The target is the ribonuclease P protein component from Alphaproteobacteria.

Target sequence: MIERLKKRADFLQAARGKRAAMPGLVLQMRPHQEKDGDSPFRVGFTVTKKVGNAVVRNRAKRRLRAAAEAMLPRYGLPGRDYVVIGRAGTLSRPFALLLGDLERALAKVHGRAHLSPSDPSIPGSAVSETHPDDDRRKS

Starting minibinder, 68 residues: NEEEEKKRELRQEMEDLISDYKEMREAGMSPSMLETVASEMRKAAGKLEKMEGPGSPMNRRAARLLAQ

Modelled complex:
Amino acid sequence: MIERLKKRADFLQAARGKRAAMPGLVLQMRPHQEKDGDSPFRVGFTVTKKVGNAVVRNRAKRRLRAAAEAMLPRYGLPGRDYVVIGRAGTLSRPFALLLGDLERALAKVHGRAHLSPSDPSIPGSAVSETHPDDDRRKS
Amino acid sequence: NEEEEKKRELRQEMEDLISDYKEMREAGMSPSMLETVASEMRKAAGKLEKMEGPGSPMNRRAARLLAQ
């Protein structure tokens, strides 16, 4: 039930947000400009043309989609747009490692909250007012 | 010939789907998380059956995998 990003303008805006590059994917994240704190997150998928032809890129999107379906219900934050970008590693990297890539990318674009390997802190934005450090569970 | 080339492409698509499904399942995705891939496998199986007839070995592999 993950809402999809469809408009080119929304992809371009996400590209101006936070970015995490991992061996199997790149993740971009931007808060919604219309700040309904309860609005569902959205996800878009792109694959660079250097990865291959349309058949190859469609397979990469399938793998990214599956990774997003596994990770975003647990780790996605409301009020955000995410774009997951396929690269050559999307096809060659074992899927379990691709899941880990997305988990780490989500922690990175959400800030420095990734102190717990199995249950990362999620929305501590108010707690990180002047201290985005990891001296306690991050926002 | 175009018909044989389409069959090869469908077989390759099914092989990729089987490989991805197995890998995703081994990584711990549940059947409900995998439903999009399972739906794609069923669609590819139908196309392959139309072009190769019943009893395709690859369709049997896909069906067995989805039944697990």

All structures and outcomes here are computed predictions, and none has been confirmed by experiment.

## Variant 1: Glu23Gln and Thr36His

Changing the starting binder by Glu23Gln in helix 1 and Thr36His in helix 2 leaves predicted binding essentially unchanged. Glu23 forms a salt bridge with target Arg63, and it also lies against target Phe95 and hydrogen-bonds to its backbone. Glutamine, similar in shape but neutral, loses the salt bridge and keeps both Phe95 interactions. His36 only grazes target Arg65, where threonine had no stable contact, and binder Ala27 gains a contact with Phe95.

The charge at position 23 therefore looks dispensable, although the small gains could mask a cost. The starting design remains the current lead.

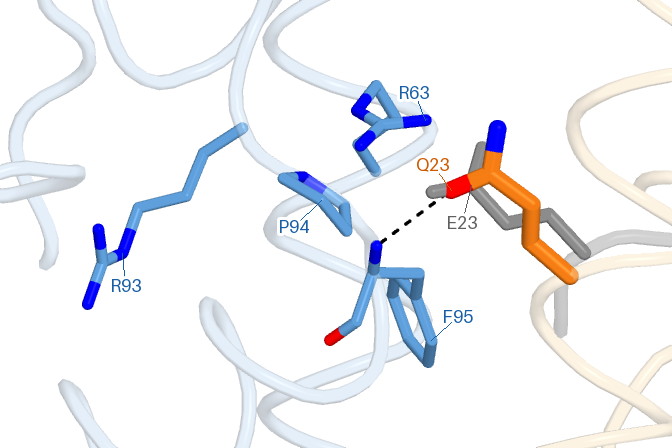
Glu23Gln, with the old side chain in gray, the new one in orange, and target Arg63, Arg93, Pro94 and Phe95 in blue. Only one of the repeated predictions is pictured each time, with dashes for its possible hydrogen bonds; the text goes by what most predictions agree on, which may be fewer bonds.

## Variant 2: Met24Trp

Met24Trp, in helix 1, is predicted to be harmful and is not kept. Methionine sits among target Arg63, Ala66 and Phe95. Tryptophan retains these partners and adds target Arg62, but binder Asp20 stops packing against Arg63 and binder Ala27 loses target Ala96. The bulky, rigid indole may make room for itself at its neighbors' expense.

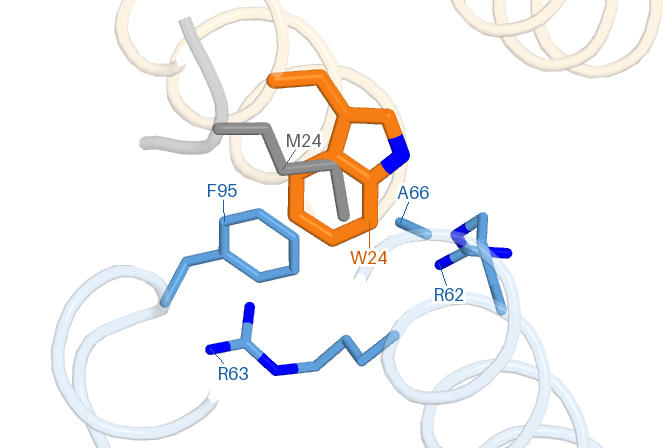
Met24Trp among target Arg62, Arg63, Ala66 and Phe95.

## Variant 3: Thr36His and Glu40Trp

With Thr36His and Glu40Trp together in helix 2, predicted binding is reduced relative to the current lead. His36 now hydrogen-bonds to target Glu69, while Trp40 rests against target Arg62 in place of the salt bridge that glutamate made. Trading a charge pair for a large aromatic ring is a plausible cost, but the effects of the two changes cannot be separated. Neither is carried forward.

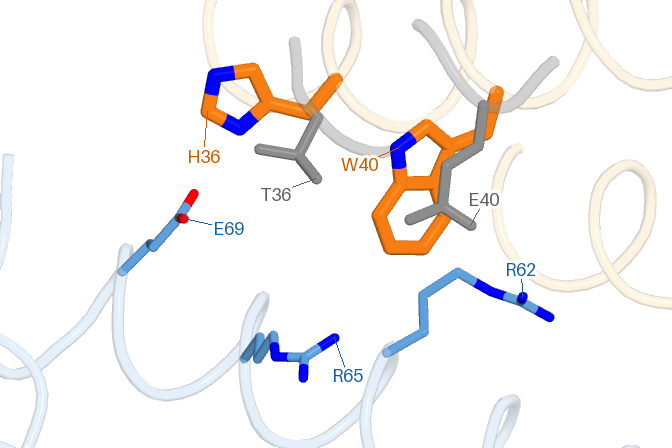
Glu40Trp and Thr36His with target Arg62, Arg65 and Glu69.

## Variant 4: Ala27Pro and Thr36Asp

The combination of Ala27Pro and Thr36Asp is strongly disfavored by the calculation and is dropped. In the current lead, Ala27 touches target Ala96 from the end of helix 1, and Thr36 has no regular partner. The variant cannot be placed reliably on the target, so there are no new contacts to interpret. Proline lacks the backbone NH used in helical hydrogen bonds and might distort the helix end, while Asp36 might be repelled by target Glu69.

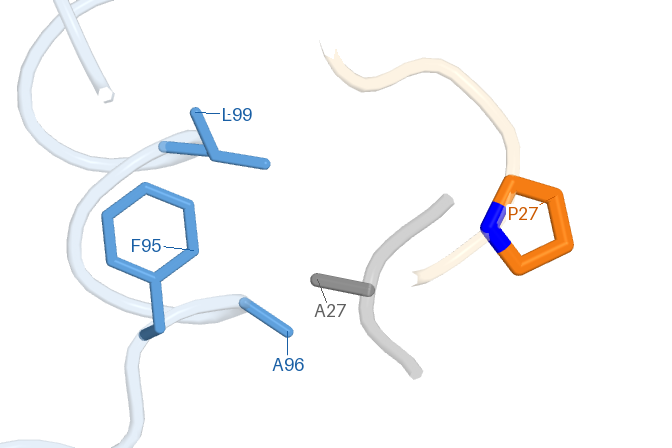
Ala27Pro, laid onto the earlier design's pose, near target Phe95, Ala96 and Leu99.

## Variant 5: Leu17Asp and Glu23Trp

Leu17Asp and Glu23Trp, both in helix 1, sharply reduce predicted binding, so the current lead stands. Leu17 normally lies against target Arg62, while Glu23 engages target Arg63 and Phe95. No trustworthy bound arrangement emerges for the variant. Aspartate is a poorer helix former than leucine, and tryptophan cannot mimic glutamate's slim shape and hydrogen-bond acceptors, so either change could be responsible.

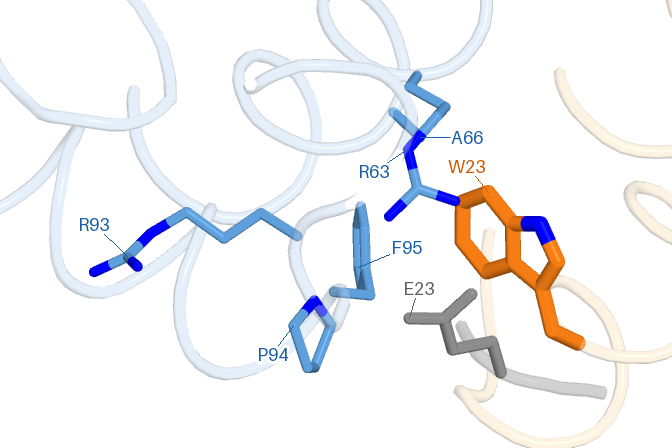
Glu23Trp with target Arg63, Ala66, Arg93, Pro94 and Phe95.

## Variant 6: Leu17Glu and Glu23Tyr

At the same positions, Leu17Glu with Glu23Tyr is computed to be highly unfavorable and is also set aside. The binder's placement is again uncertain, leaving the fate of its contacts with target Arg62, Arg63 and Phe95 unknown. This variant and the previous one both pair an acid at 17 with an aromatic at 23. That combination seems unsuitable, but neither result shows which half matters.

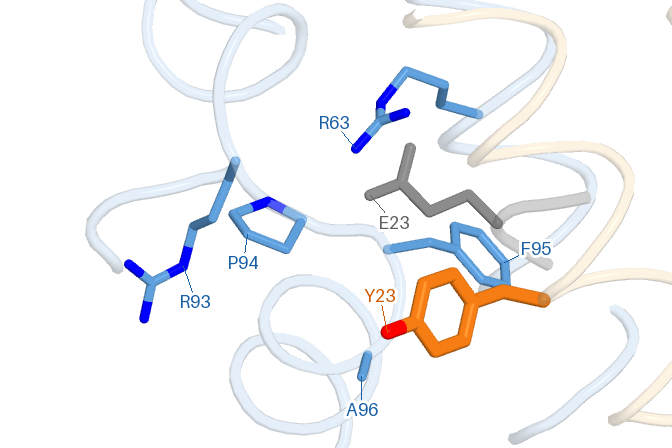
Glu23Tyr beside target Arg63, Arg93, Pro94, Phe95 and Ala96.

## Variant 7: Leu17Gln

On its own, Leu17Gln is predicted to be harmless, though it does not displace the current lead. Glutamine only brushes target Arg62, where leucine made steady contact. Elsewhere, binder Met24 picks up Arg62 and binder Ala27 picks up target Phe95, while binder Met29 loses target Ala70. Leucine's packing appears to be either a minor contribution or one that small adjustments can replace.

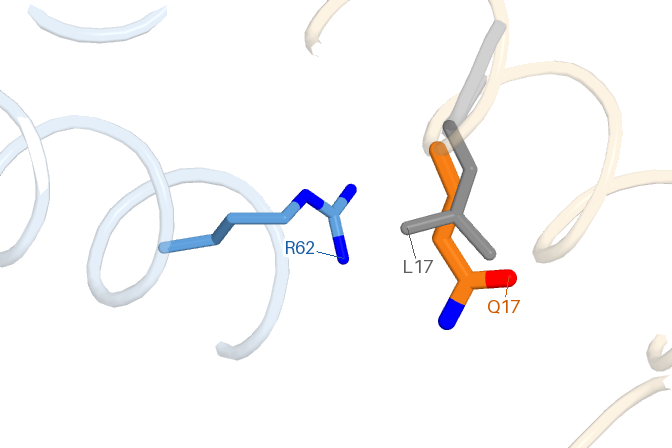
Leu17Gln next to target Arg62.

## Variant 8: Asp20Glu

Predicted binding is greatly reduced by Asp20Glu in helix 1, and aspartate stays. Asp20 forms salt bridges with target Arg59, Arg62 and Arg63. Glutamate still leans on Arg63 but pairs its charge only with Arg59. Since the charge is the same, geometry is the likely explanation: an extra methylene moves the carboxylate away from the spot where the arginines converge. A conservative change can be costly when a side chain serves several partners at once.

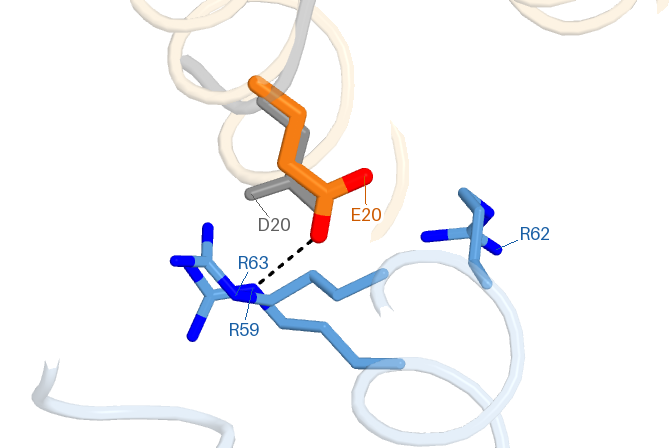
Asp20Glu with target Arg59, Arg62 and Arg63.

## Variant 9: Glu23Val

Glu23Val is predicted to be very harmful and is discarded. Valine still touches target Phe95, but it can make neither the hydrogen bond to that residue's backbone nor the salt bridge with target Arg63. Binder Ala27 also loses target Ala96.

Glutamine in variant 1 gave up the same salt bridge with little apparent cost. The comparison points to the backbone hydrogen bond as the more valuable interaction, although valine's lower helix propensity may contribute.

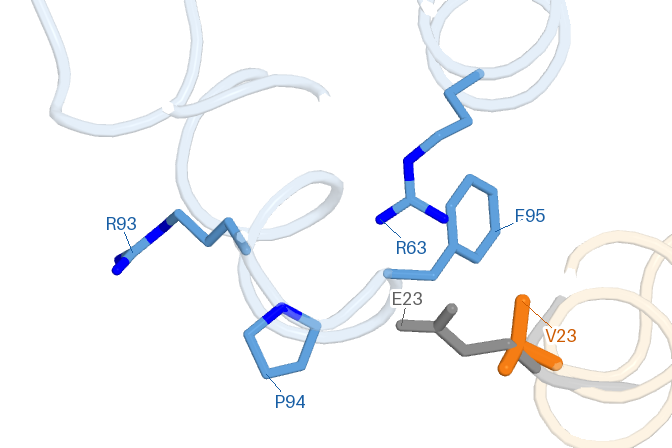
Glu23Val alongside target Arg63, Arg93, Pro94 and Phe95.

## Variant 10: Asp20Gln

The calculation strongly disfavors Asp20Gln, leaving the current lead in place. The complex is too uncertain for contacts to be read. Glutamine is both longer than aspartate and uncharged, so it cannot reproduce the salt bridges to the target's arginines. Taken with Asp20Glu, this suggests that the site needs a negative charge on a short side chain.

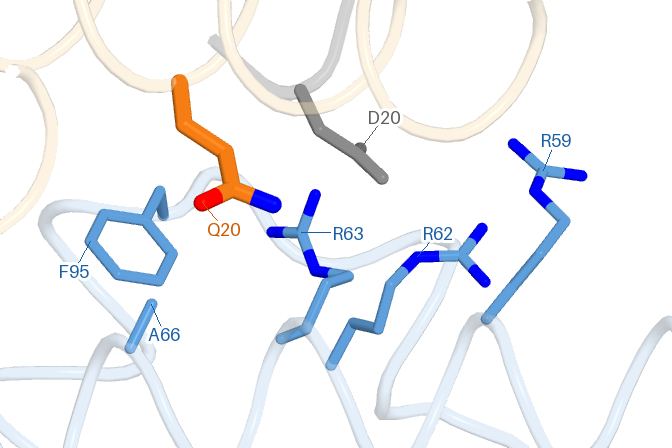
Asp20Gln with target Arg59, Arg62, Arg63, Ala66 and Phe95.

## Variant 11: Met24Ile

Met24Ile is computed to be very unfavorable and is not retained. Of methionine's target partners, isoleucine keeps Phe95 and loses Arg63 and Ala66. The neighboring binder residues shift too: Met29 in the loop loses target Ala66 and Ala70, Ala27 loses target Ala96, and Met33 comes into contact with Phe95. Hydrophobicity alone seems insufficient here. A shorter, beta-branched side chain probably cannot reach across to the target helix.

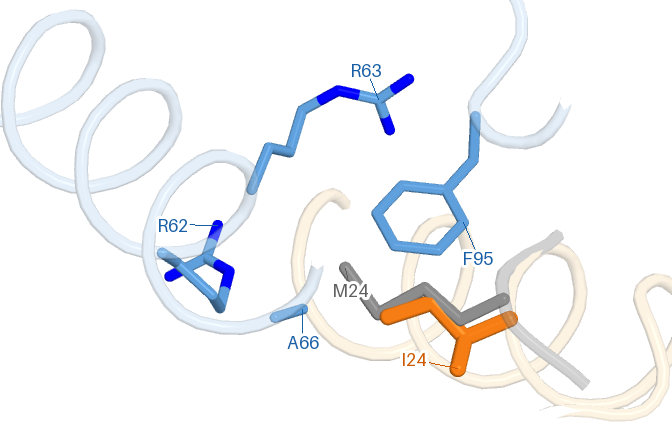
Met24Ile with target Arg62, Arg63, Ala66 and Phe95.

## Variant 12: Met24Phe and Met33Val

When Met24Phe is paired with Met33Val in helix 2, predicted binding is improved, and this variant becomes the current lead. Phe24 keeps target Arg63, Ala66 and Phe95 and adds Arg62. Val33 settles against target Ala66 and Glu69, whereas methionine only skimmed Glu69. Binder Ala27 switches from target Ala96 to Phe95.

Phenylalanine reaches the same residues as tryptophan did, without costing binder Asp20 its packing on Arg63, so the smaller ring may fit better. Neither change is tested alone, however, and the credit belongs to the pair.

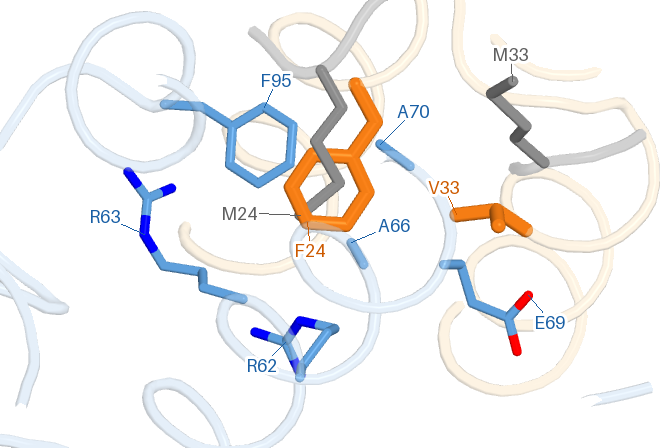
Met24Phe and Met33Val with target Arg62, Arg63, Ala66, Glu69, Ala70 and Phe95.

## Variant 13: Glu40Asp

Glu40Asp in helix 2 makes no appreciable difference to predicted binding, and the current lead keeps glutamate. The shorter aspartate loses the salt bridge with target Arg62 and finds no lasting replacement. That bridge apparently adds little, as is common for surface charge pairs competing with water. It also hints that the lost bridge alone does not explain variant 3.

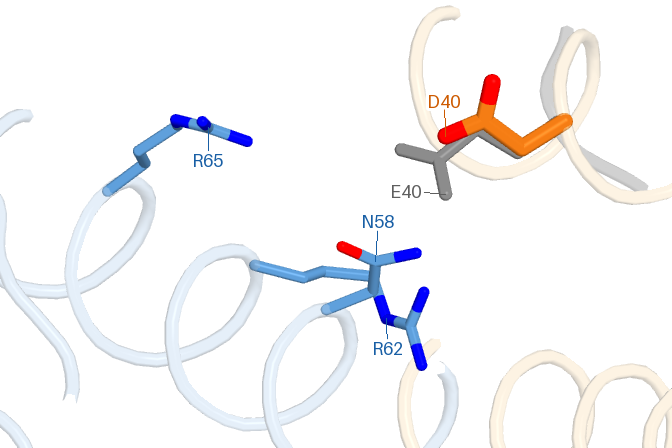
Glu40Asp near target Asn58, Arg62 and Arg65.

## Variant 14: Asp16Phe

Asp16Phe, in helix 1, is favored by the calculation and joins Phe24 and Val33 in the current lead. Aspartate touched target Arg59 and formed a salt bridge with it. Phenylalanine gives up the bridge, stays against Arg59 and extends onto target Val55 and Val56. Binder Gln12 now meets Val55 as well, and binder Asp20 adds packing against target Arg62.

Covering the nonpolar valines is probably worth more than the lost charge pair. Even on a very basic target, an acid is not always the best neighbor for an arginine.

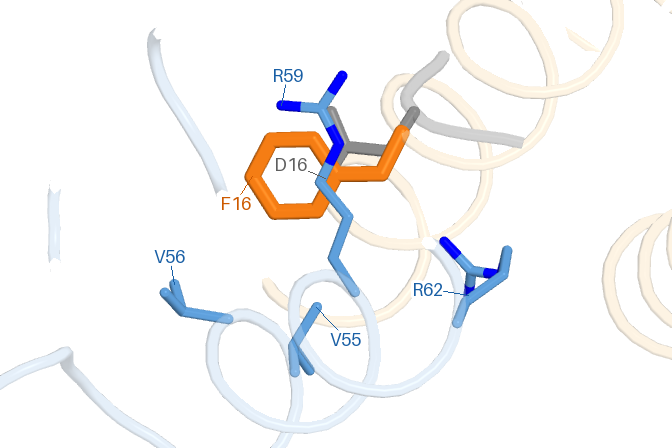
Asp16Phe with target Val55, Val56, Arg59 and Arg62.

## Variant 15: Gln12Lys

With Gln12Lys in helix 1, predicted binding is about the same, and the change is not adopted. Lysine lies against target Val55 just as glutamine does. The contact presumably relies on the methylene groups common to both side chains, with the tip mattering little.

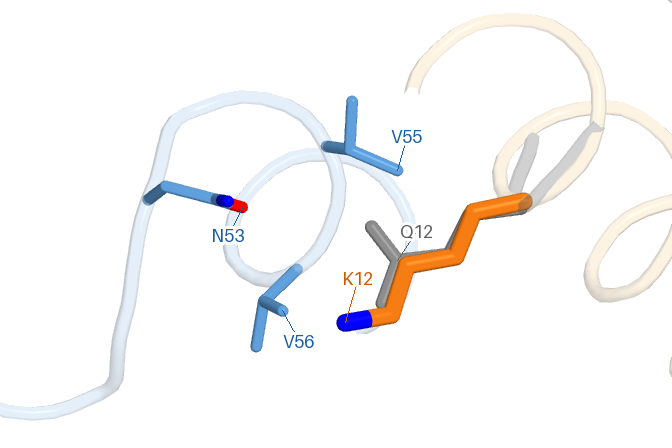
Gln12Lys beside target Asn53, Val55 and Val56.

## Variant 16: Phe16Glu and Phe24Leu

Together, Phe16Glu and Phe24Leu are predicted to be severely harmful, and neither is kept. Glu16 touches target Arg59 but leaves Val55 and Val56. Leu24 holds target Ala66 and Phe95 but loses Arg62 and Arg63. Elsewhere on the binder, Ser19 loses its hydrogen bond to Arg59, Asp20 its packing on Arg62, and Ala27 its contact with Phe95.

Binder Val33 gains packing on Ala66 and binder Glu40 a salt bridge with target Arg65, but these do not compensate. The pattern fits a role for both aromatic rings without showing how the loss divides between them.

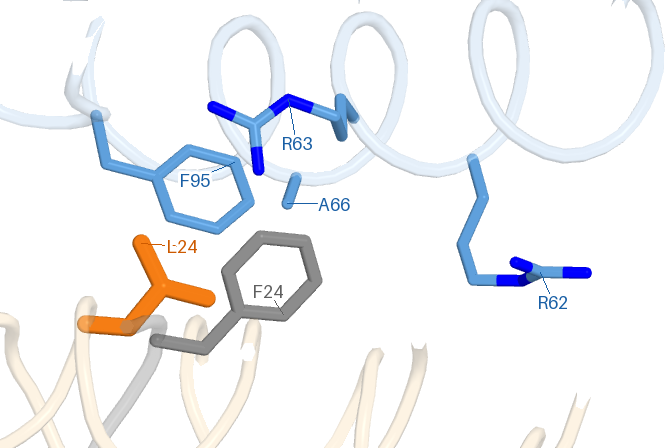
Phe24Leu among target Arg62, Arg63, Ala66 and Phe95.

## The resulting design

The best design overall is variant 14, carrying Asp16Phe, Met24Phe and Met33Val. Its predicted binding is greatly improved over the start, and its interface is modelled with confidence.

Final sequence: NEEEEKKRELRQEMEFLISDYKEFREAGMSPSVLETVASEMRKAAGKLEKMEGPGSPMNRRAARLLAQ

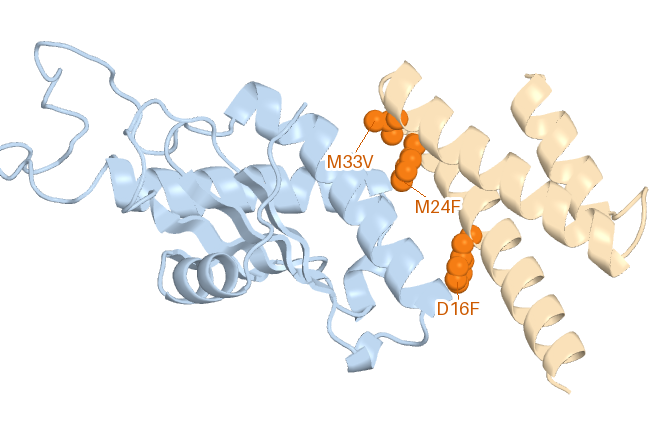
The whole final complex, with the target in pale blue, the binder in pale orange and the side chains that differ from the start as orange spheres.

The predictions favor a binder whose first helix places a short acid, Asp20, among target Arg59, Arg62 and Arg63, with aromatic packing on either side. Phe16 covers target Val55 and Val56, while Phe24, favored together with Val33, spans from the arginines to target Ala66 and Phe95. Binder Ala27 and Met29 complete that patch. Position 23 appears to need a side chain that can hydrogen-bond to the Phe95 backbone, such as glutamate or glutamine.

The binder's edges are more forgiving, tolerating lysine at 12, glutamine at 17 or aspartate at 40. The calculations argue against glutamate or glutamine at 20, valine at 23, and isoleucine or tryptophan at 24. They also disfavor, on the evidence of paired changes only, an acid at 17 with an aromatic at 23, Pro27 with Asp36, His36 with Trp40, and Glu16 with Leu24.